# Reshaping an antibody interface against SUMO

The starting design was an antibody Fv modelled against small ubiquitin-related modifier (SUMO) from Lophotrochozoa.

Target sequence: MTDKETKDVKPNTDHVNLRVSNQDGSSVTFKIKKHASLKKLMNAYCAREGIDMNAVKFRFDGVPLNPEDTAADLNMEDDDTIDVFQNQTGGGLVEAC

Starting design: VH: QVQLKQSGAELMKPGASVKISCKATGYTNKFSATEWVKQRPGHGLEWIGEIWHRTGEINYNEKFKGKATLTADTSSNTAYMQLSSLTSEDSAVYYCARTKPPKLSGRLIVFWAFWGQGTSVTVSS VL: DIQLTQSPASLSASVGETVTITCRASGNIGNNLAWYQQKQGKSPQLLVYNANNLADGVPSRFSGSGSGTQYSLKINSLQPEDFGNYYCQHSGEFTATFGGGTKLELK

This is the structural model for those sequences.
Amino acid sequence: MTDKETKDVKPNTDHVNLRVSNQDGSSVTFKIKKHASLKKLMNAYCAREGIDMNAVKFRFDGVPLNPEDTAADLNMEDDDTIDVFQNQTGGGLVEAC
Amino acid sequence: QVQLKQSGAELMKPGASVKISCKATGYTNKFSATEWVKQRPGHGLEWIGEIWHRTGEINYNEKFKGKATLTADTSSNTAYMQLSSLTSEDSAVYYCARTKPPKLSGRLIVFWAFWGQGTSVTVSS
Amino acid sequence: DIQLTQSPASLSASVGETVTITCRASGNIGNNLAWYQQKQGKSPQLLVYNANNLADGVPSRFSGSGSGTQYSLKINSLQPEDFGNYYCQHSGEFTATFGGGTKLELK
Repeated sequence: MTDKETKDVKPNTDHVNLRVSNQDGSSVTFKIKKHASLKKLMNAYCAREGIDMNAVKFRFDGVPLNPEDTAADLNMEDDDTIDVFQNQTGGGLVEAC
Repeated sequence: QVQLKQSGAELMKPGASVKISCKATGYTNKFSATEWVKQRPGHGLEWIGEIWHRTGEINYNEKFKGKATLTADTSSNTAYMQLSSLTSEDSAVYYCARTKPPKLSGRLIVFWAFWGQGTSVTVSS
Repeated sequence: DIQLTQSPASLSASVGETVTITCRASGNIGNNLAWYQQKQGKSPQLLVYNANNLADGVPSRFSGSGSGTQYSLKINSLQPEDFGNYYCQHSGEFTATFGGGTKLELK
């Protein structure tokens, strides 16, 4: 009857909600596990937007991201924003598009 | 106790190339960049470019494209800048700098908290 | 590209005075502005980041302010160790730019 120790279970913080915003100001929100690679998020965003992953760069707080990075690696928190940029055009940057 | 140690002073002839190193000790953050800065005597600071260690992305000040080449060796935690086709205008002190890593407080300090001691390059006539 | 115009280029002041150095950007930089101090013969040291945040270990007599295109560094009650050069700096996503500098000399 008495039941519980009053000790609460740890908060459920295995996941984080991240916004992905482009330079037009539009954004899409993804919920991911903090220790999962960002590859799925990047692929899902690019598929949703109809863009080639090789045509864009992803950044968090000015830091370039690799698909193998995780939200935990960069200490991302709920409602943080990942920024998406088009690769540079002109000026000798070719295959980057 | 982060330290950036740069290679020593260089006396160079016109037309030569020089490579400056910047070794980080006590610094383990893979999500930072090494920034390079030029300062001629009696002049201000001039940004040359940056190299991001995790991704290998390099961004140059347009003025220094063709003059400076940035590389890094992640196994030794060392960044390099090569200056080619040296002229007297390349005589300067060159600094490396790095951003503070992402933090316990959860915010990246995007500006350059750690600086090397400088490397003087003198190009003789 | 963003250009930064720093003024004054030089400034003479006495210990105990309050001085203000300004930095104007050619376009809105969204508080992505830092201030550095460089004493003669030494490397630059970060004073202020994101326009108004003091870096670790910087005395509270330093303060940064501003927004949009206009930014200032204020030094209250100057100390002997405050004389030297000051630079503002903006970091864009792919570029960085310094102001021309302000030399602060003992009167």

All structures and binding effects here were model predictions, and experiments might show something different. Residues are numbered sequentially along each chain, not by an antibody scheme.

In CDR-H1, heavy Phe31 rested against target Val63, Asp73 and Leu74. In CDR-H2, heavy Trp52, Thr55 and Glu57 gathered around target Pro64, the tryptophan also reaching target Val63. Heavy Glu57 formed salt bridges with target Lys57 and Arg59, as did heavy Arg54 with target Asp69. Heavy Leu108, in CDR-H3, lay against target Asp61 and Val63. In CDR-L3, light Glu93 and Phe94 met target Arg59 and Phe85.

Each mutant was built from, and compared with, the best design so far, called the working design.

## 1. Heavy Thr55→Ser and Glu57→Arg

According to the prediction, the mutant with heavy Thr55→Ser and Glu57→Arg bound worse than the working design. It had no reliable pose, so its contacts were unknown. Placing a positive charge where glutamate had paired with target Lys57 and Arg59 probably caused repulsion, though serine also offered target Pro64 less surface. Neither swap was kept.

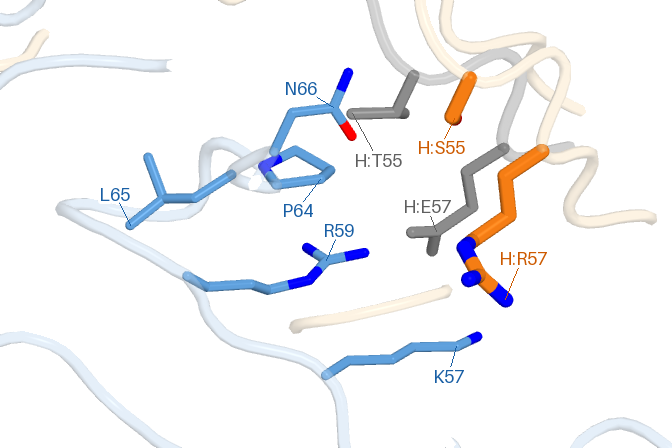
Heavy Glu57→Arg and Thr55→Ser laid onto the earlier pose, with old side chains in gray, new ones in orange, and target residues including Lys57, Arg59 and Pro64 in blue. Throughout, dashed lines are the polar contacts of just the one model drawn; some don't hold up in repeat predictions, and the text doesn't count them.

## 2. Heavy Phe31→Ile and Leu108→Tyr

Computationally, the binder carrying heavy Phe31→Ile and Leu108→Tyr bound less favorably than the working design and was dropped. Its placement was uncertain. One swap removed a flat ring from target Val63, Asp73 and Leu74, while the other added bulk near target Asp61, and either could have spoiled the fit.

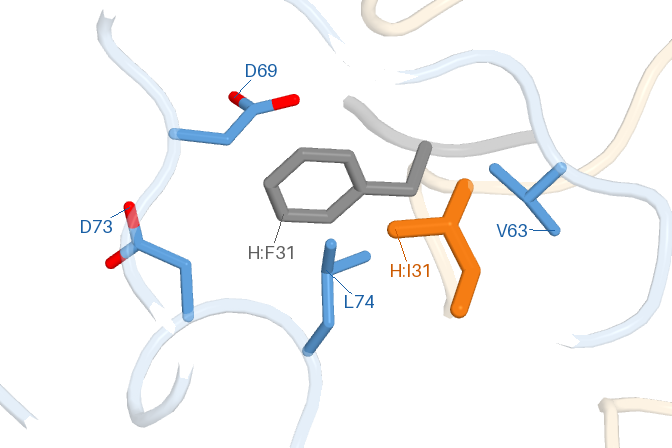
Heavy Phe31→Ile beside target Val63, Asp69, Asp73 and Leu74.

## 3. Heavy Phe31→Ile and Thr55→Asn

Scoring heavy Phe31→Ile with Thr55→Asn suggested poorer binding, so the working design stood. No dependable pose emerged. A second loss involving this isoleucine hinted that the ring mattered, but asparagine might equally have disturbed the packing against target Pro64.

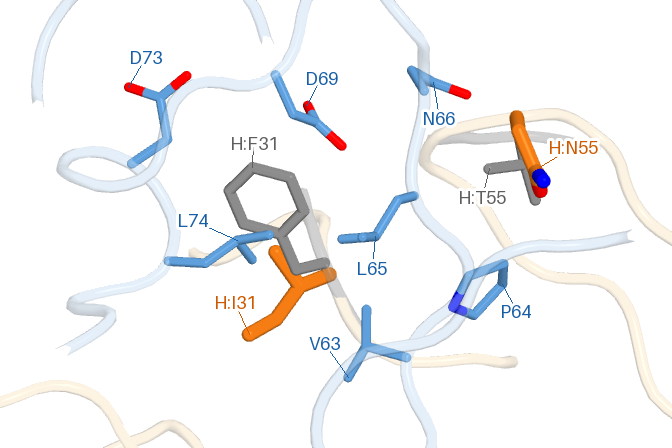
Heavy Phe31→Ile and Thr55→Asn near target Val63, Pro64, Asp73 and Leu74.

## 4. Heavy Arg54→Ser

In the modelled complex, heavy Arg54→Ser was an affinity-reducing swap and was discarded. The mutant could not be placed with confidence, but short, neutral serine cannot form a salt bridge with target Asp69, a likely reason for the loss.

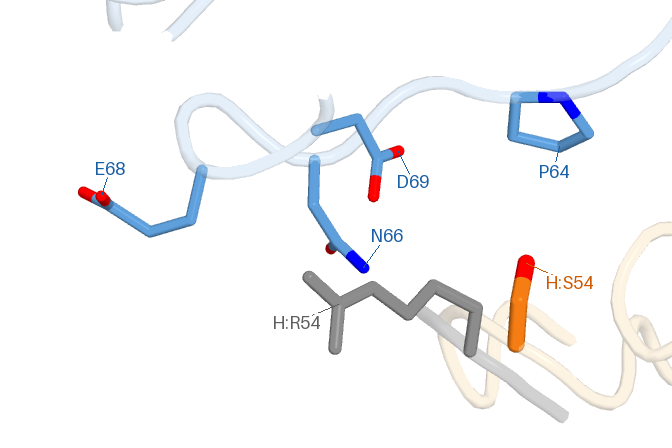
Heavy Arg54→Ser with target Pro64, Asn66, Glu68 and Asp69.

## 5. Light Glu93→Pro

Light Glu93→Pro was predicted to come out ahead of the working design, and it was carried forward. Both residues made a backbone hydrogen bond to target Arg59 and leaned on target Phe85, so the contacts did not explain the gain. Proline restricts the backbone and may have held CDR-L3 in a suitable shape.

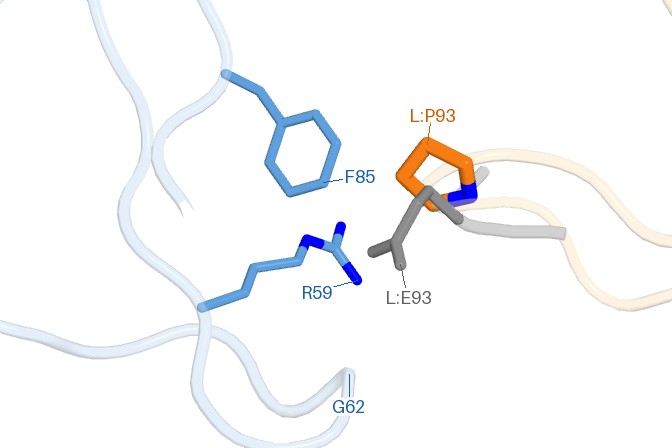
Light Glu93→Pro beside target Arg59, Gly62 and Phe85.

## 6. Heavy Thr55→Tyr and Glu57→Asp

The computed outcome for heavy Thr55→Tyr with Glu57→Asp was a large loss, and both were rejected. There was no trustworthy pose to inspect. Aspartate kept the charge but may have been too short for target Lys57 and Arg59, while tyrosine may have crowded target Pro64 and Asn66, where threonine had sat.

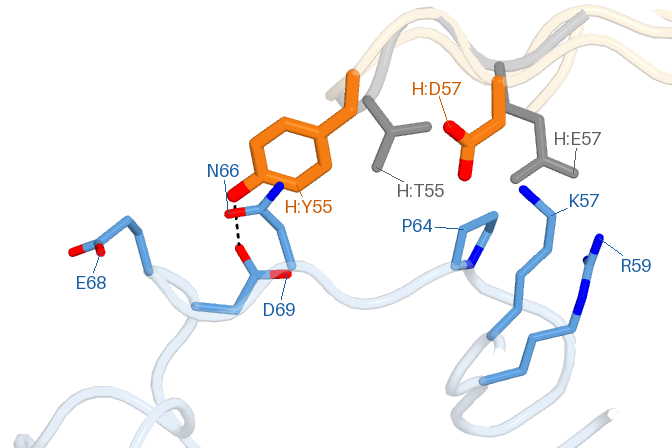
Heavy Thr55→Tyr and Glu57→Asp near target Lys57, Arg59, Pro64 and Asn66.

## 7. Heavy Leu104→Ile

By prediction, the heavy Leu104→Ile mutant bound about as well as the working design, which stayed in place. Leucine had only grazed target Asp73 and Asn75, and isoleucine made no lasting contact, though heavy Leu108 picked up target Val63. The position was probably too peripheral for so mild a swap to matter.

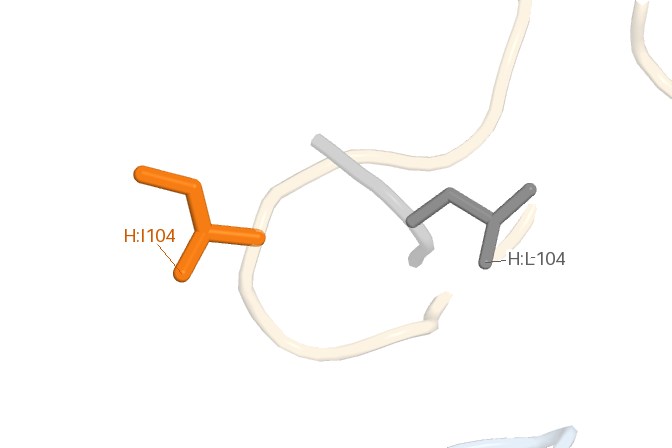
Heavy Leu104→Ile, with the old binder laid onto the new pose and no target residue near enough to draw.

## 8. Heavy Pro101→Ile and Phe111→Ile

Computationally, the binder carrying heavy Pro101→Ile and Phe111→Ile bound far more favorably, and it became the working design. Neither original residue had touched the target steadily. Heavy Ile101 now settled against target Val63, while heavy Ile111 still made no steady contact.

The pose also shifted. Heavy Phe31 left target Val63 and gained target Asp69, heavy Arg54 met target Asn66, and heavy Lys103 hydrogen-bonded to the backbone of target Asn75. New hydrophobic packing and a reshaped CDR-H3 may both have helped, but neither swap could be credited alone.

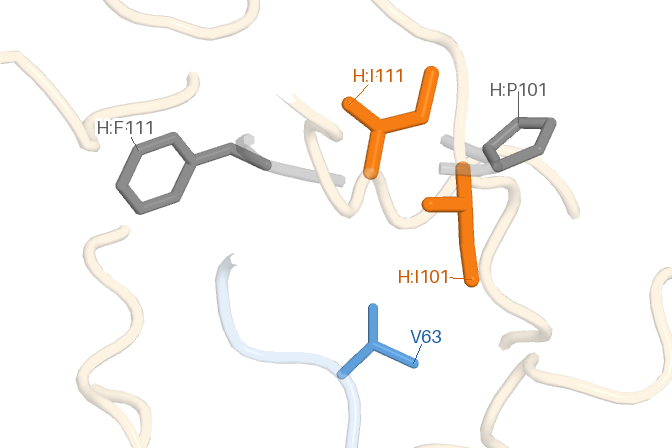
Heavy Pro101→Ile and Phe111→Ile with target Val63.

## 9. Heavy Val110→Ile

Scoring heavy Val110→Ile suggested better binding, and the swap was kept. Valine had merely brushed target Asp61 and Val63, whereas isoleucine nestled against target Gly62 and Val63. Its extra carbon probably closed a small gap beside the glycine, which has no side chain to fill such a space.

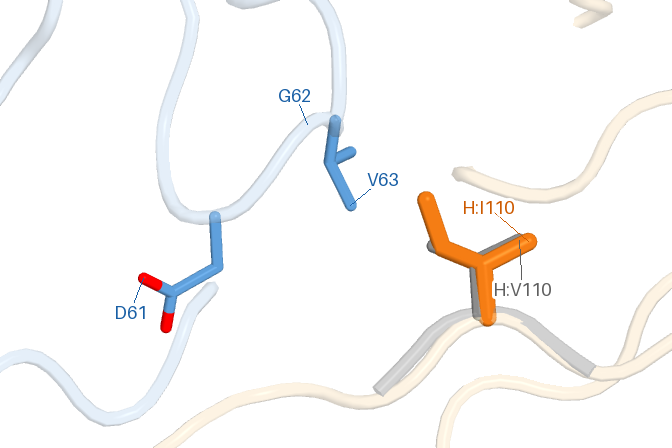
Heavy Val110→Ile beside target Asp61, Gly62 and Val63.

## 10. Heavy Asn59→Phe

Heavy Asn59→Phe sharply reduced the modelled affinity and was set aside. Asparagine had lightly touched target Lys57 and Arg59, and the mutant gave no reliable pose. A large nonpolar ring may have intruded on the salt bridges those residues made with heavy Glu57.

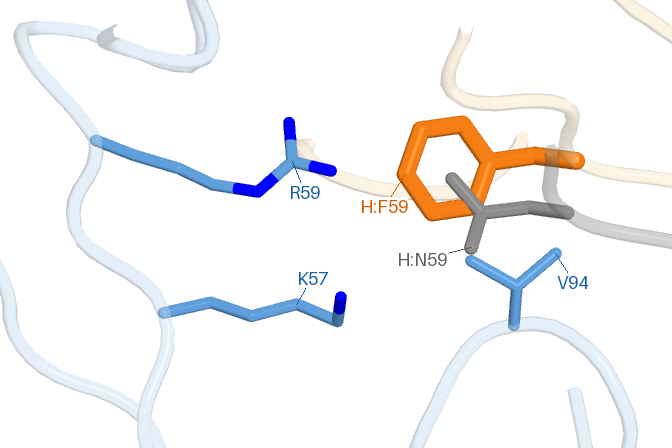
Heavy Asn59→Phe with target Lys57, Arg59 and Val94.

## 11. Heavy Thr55→Asp and Ile110→Met

The mutant with heavy Thr55→Asp and Ile110→Met was expected to fall far behind the working design and was not retained. Its pose was unresolved. Aspartate brought a charge to the site facing target Pro64 and Asn66, and flexible methionine may have fitted target Gly62 and Val63 less snugly. Their effects could not be separated.

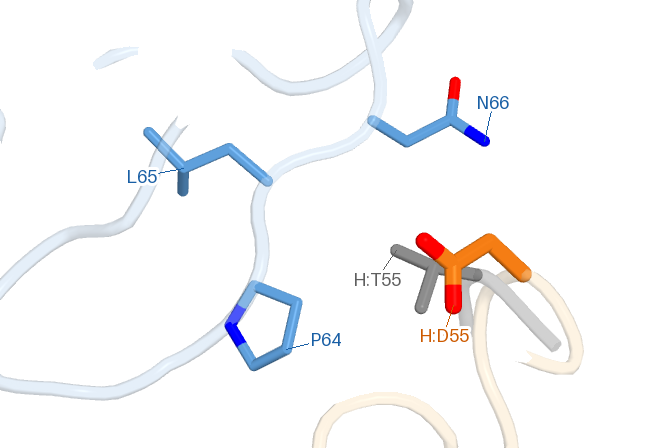
Heavy Thr55→Asp laid onto the earlier pose, with target Pro64, Leu65 and Asn66.

## 12. Heavy Arg54→Lys

The predicted outcome for heavy Arg54→Lys was a large loss, so arginine stayed. Lysine preserved the salt bridge to target Asp69 but gave up the packing against target Asn66, while heavy Trp52 gained target Val63. Charge alone was apparently insufficient, and arginine's reach and flat guanidinium group may have supplied the rest.

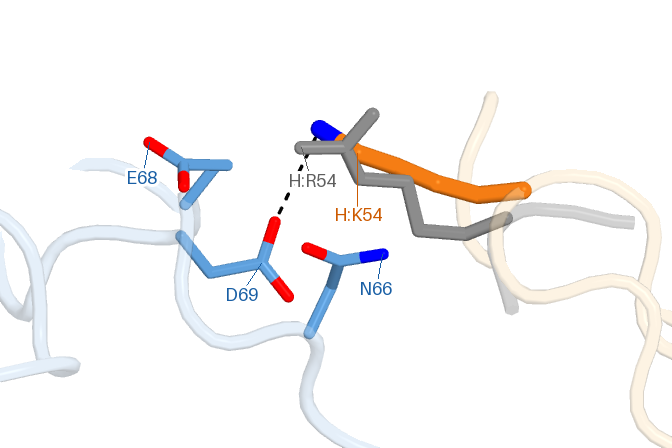
Heavy Arg54→Lys beside target Asn66, Glu68 and Asp69.

## 13. Heavy Gly106→Tyr and light Phe94→Met

According to the prediction, the mutant with heavy Gly106→Tyr and light Phe94→Met bound far worse, and it was dropped. No convincing pose was found. The glycine had only skimmed target Asp61 and Asp80, but replacing it may have strained the loop. Removing the ring that covered target Lys57, Arg59 and Phe85 was another possible cause.

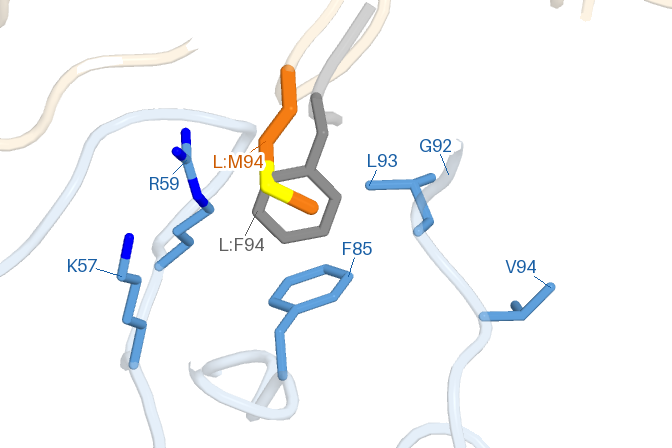
Light Phe94→Met near target Lys57, Arg59 and Phe85.

## 14. Heavy Trp52→Ile

In the computation, the binder carrying heavy Trp52→Ile bound much less favorably and was rejected. Its placement was too doubtful to show contacts. Tryptophan had lain against target Pro64, and since proline stacks well on aromatic faces, the smaller, branched isoleucine was probably a poor substitute.

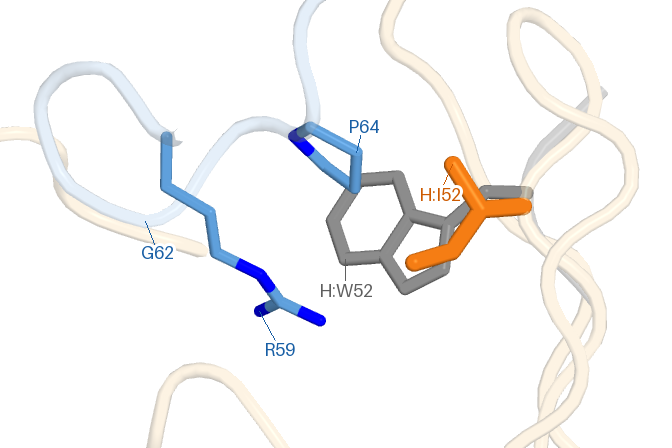
Heavy Trp52→Ile laid onto the earlier pose, with target Arg59, Gly62 and Pro64.

## 15. Heavy Leu108→Phe

Scoring heavy Leu108→Phe suggested poorer binding, so leucine remained. Phenylalanine kept the packing against target Phe60 and Asp61 and the backbone hydrogen bond to the latter, and it added target Leu74. However, heavy Phe31 traded target Asp69 for Val63, and heavy Lys103 lost a salt bridge to target Glu77. The larger ring seemed to gain its contact at its neighbors' expense.

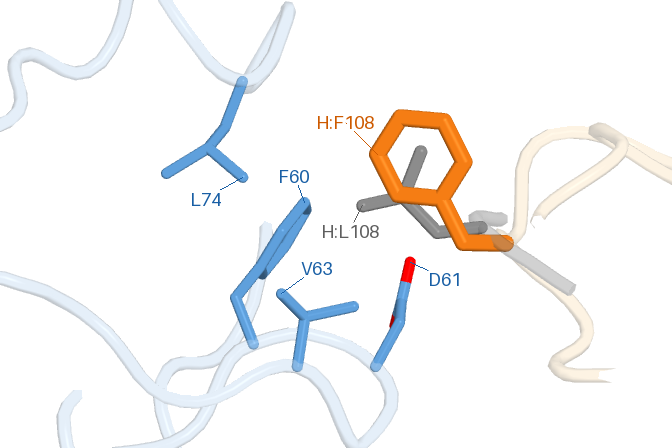
Heavy Leu108→Phe with target Phe60, Asp61, Val63 and Leu74.

## 16. Heavy Arg107→Lys and light Phe94→Leu

In the modelled complex, heavy Arg107→Lys with light Phe94→Leu greatly reduced affinity, and neither was kept. Lysine touched target Asp61 more fully than arginine had. Leucine, however, lost target Lys57 and Phe85 and scarcely reached target Arg59. That made the missing ring the likelier cause, though it was not tested alone.

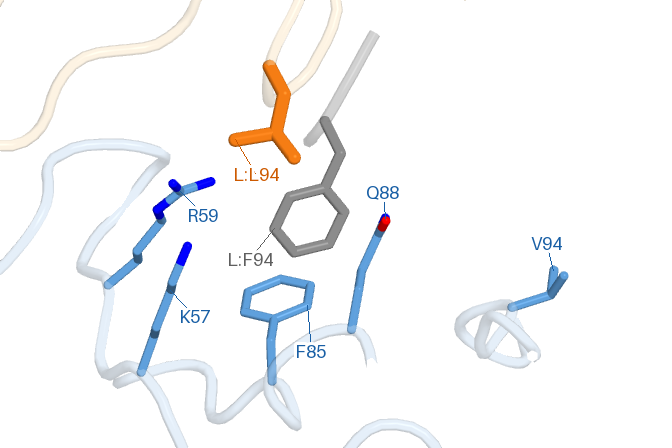
Light Phe94→Leu near target Lys57, Arg59 and Phe85.

## 17. Heavy Arg107→Leu and Leu108→Tyr

Heavy Arg107→Leu with Leu108→Tyr was predicted to finish far behind the working design and was discarded. Heavy Leu107, like the arginine, hardly met target Asp61. Tyrosine kept its predecessor's contacts, packed against target Leu74, and hydrogen-bonded to that residue's backbone and to target Asn75.

Elsewhere, heavy Phe31 gained target Val63 and heavy Arg54 a backbone hydrogen bond to target Asn66, while heavy Lys103 lost its bond to target Asn75. Mostly added contacts did not explain so large a loss. Removing a positive charge near an acidic surface may have contributed.

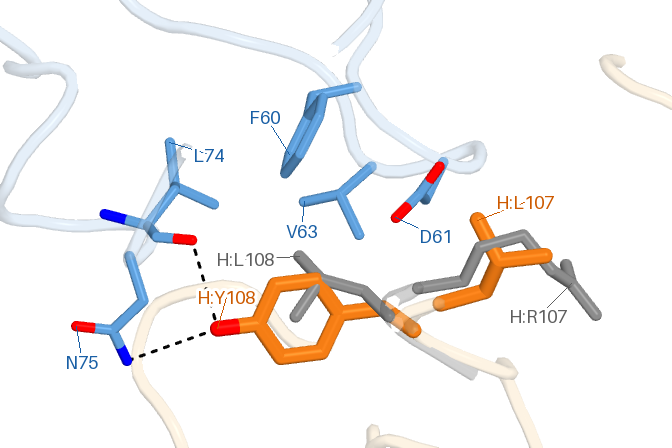
Heavy Leu108→Tyr and Arg107→Leu near target Phe60, Asp61, Leu74 and Asn75.

## 18. Heavy Thr55→Arg and Ile110→Met

The computed outcome for heavy Thr55→Arg with Ile110→Met was a large loss, leaving the working design unchanged. The pose was unreliable. Arginine may have been too bulky beside target Pro64 and Asn66, or methionine, shared with mutant 11, may have suited target Gly62 and Val63 poorly.

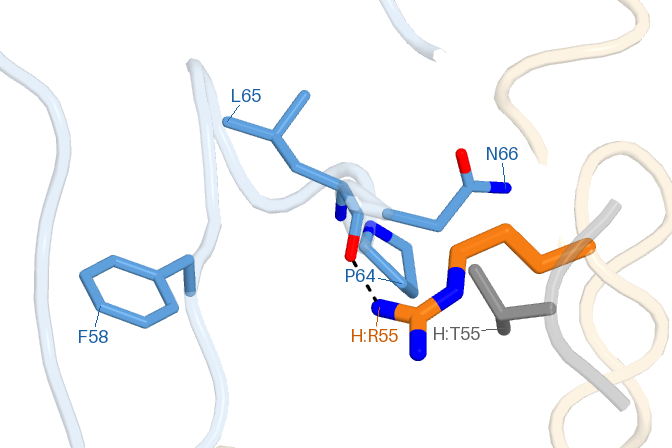
Heavy Thr55→Arg with target Phe58, Pro64, Leu65 and Asn66.

## The resulting design

The best design was mutant 9, which combined light Glu93→Pro with heavy Pro101→Ile, Phe111→Ile and Val110→Ile. It was predicted to bind far better than the start, with a confidently modelled interface.

Final design: VH: QVQLKQSGAELMKPGASVKISCKATGYTNKFSATEWVKQRPGHGLEWIGEIWHRTGEINYNEKFKGKATLTADTSSNTAYMQLSSLTSEDSAVYYCARTKIPKLSGRLIIIWAFWGQGTSVTVSS VL: DIQLTQSPASLSASVGETVTITCRASGNIGNNLAWYQQKQGKSPQLLVYNANNLADGVPSRFSGSGSGTQYSLKINSLQPEDFGNYYCQHSGPFTATFGGGTKLELK

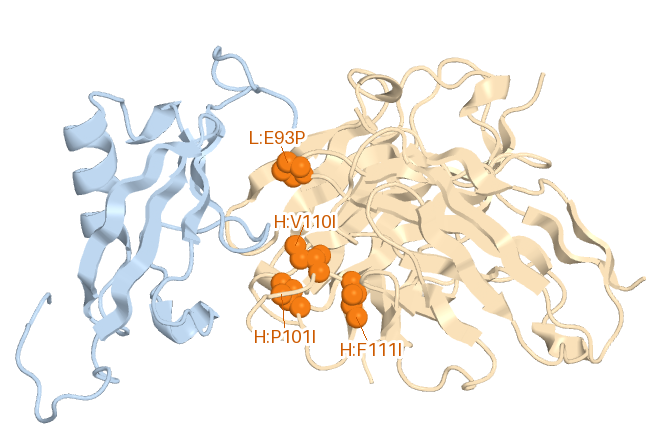
The whole final complex, with the target in pale blue, the binder in pale orange and side chains that differ from the start as orange spheres.

## What this target wants from a binder

Along target Phe60 to Val63, the predictions favored medium-sized, branched hydrophobic residues: heavy Leu108, Ile110 and Ile101, the last introduced together with heavy Ile111. They favored aromatic heavy Trp52 on target Pro64, and light Pro93 beside target Arg59 and Phe85. Paired swaps gave less direct support to the ring of light Phe94 on that same patch, the ring of heavy Phe31 by target Leu74, and compact heavy Thr55 by target Pro64 and Asn66.

The favored design also matched charges: heavy Glu57 with target Lys57 and Arg59, heavy Lys103 with target Glu77, and heavy Arg54 with target Asp69, where lysine was no substitute.

The predictions argued against removing the interface rings, putting an aromatic ring at heavy 59 or 108 and, more tentatively, shortening or reversing the charge of heavy Glu57. They favored extra bulk where it appeared to fill a gap without displacing neighboring contacts.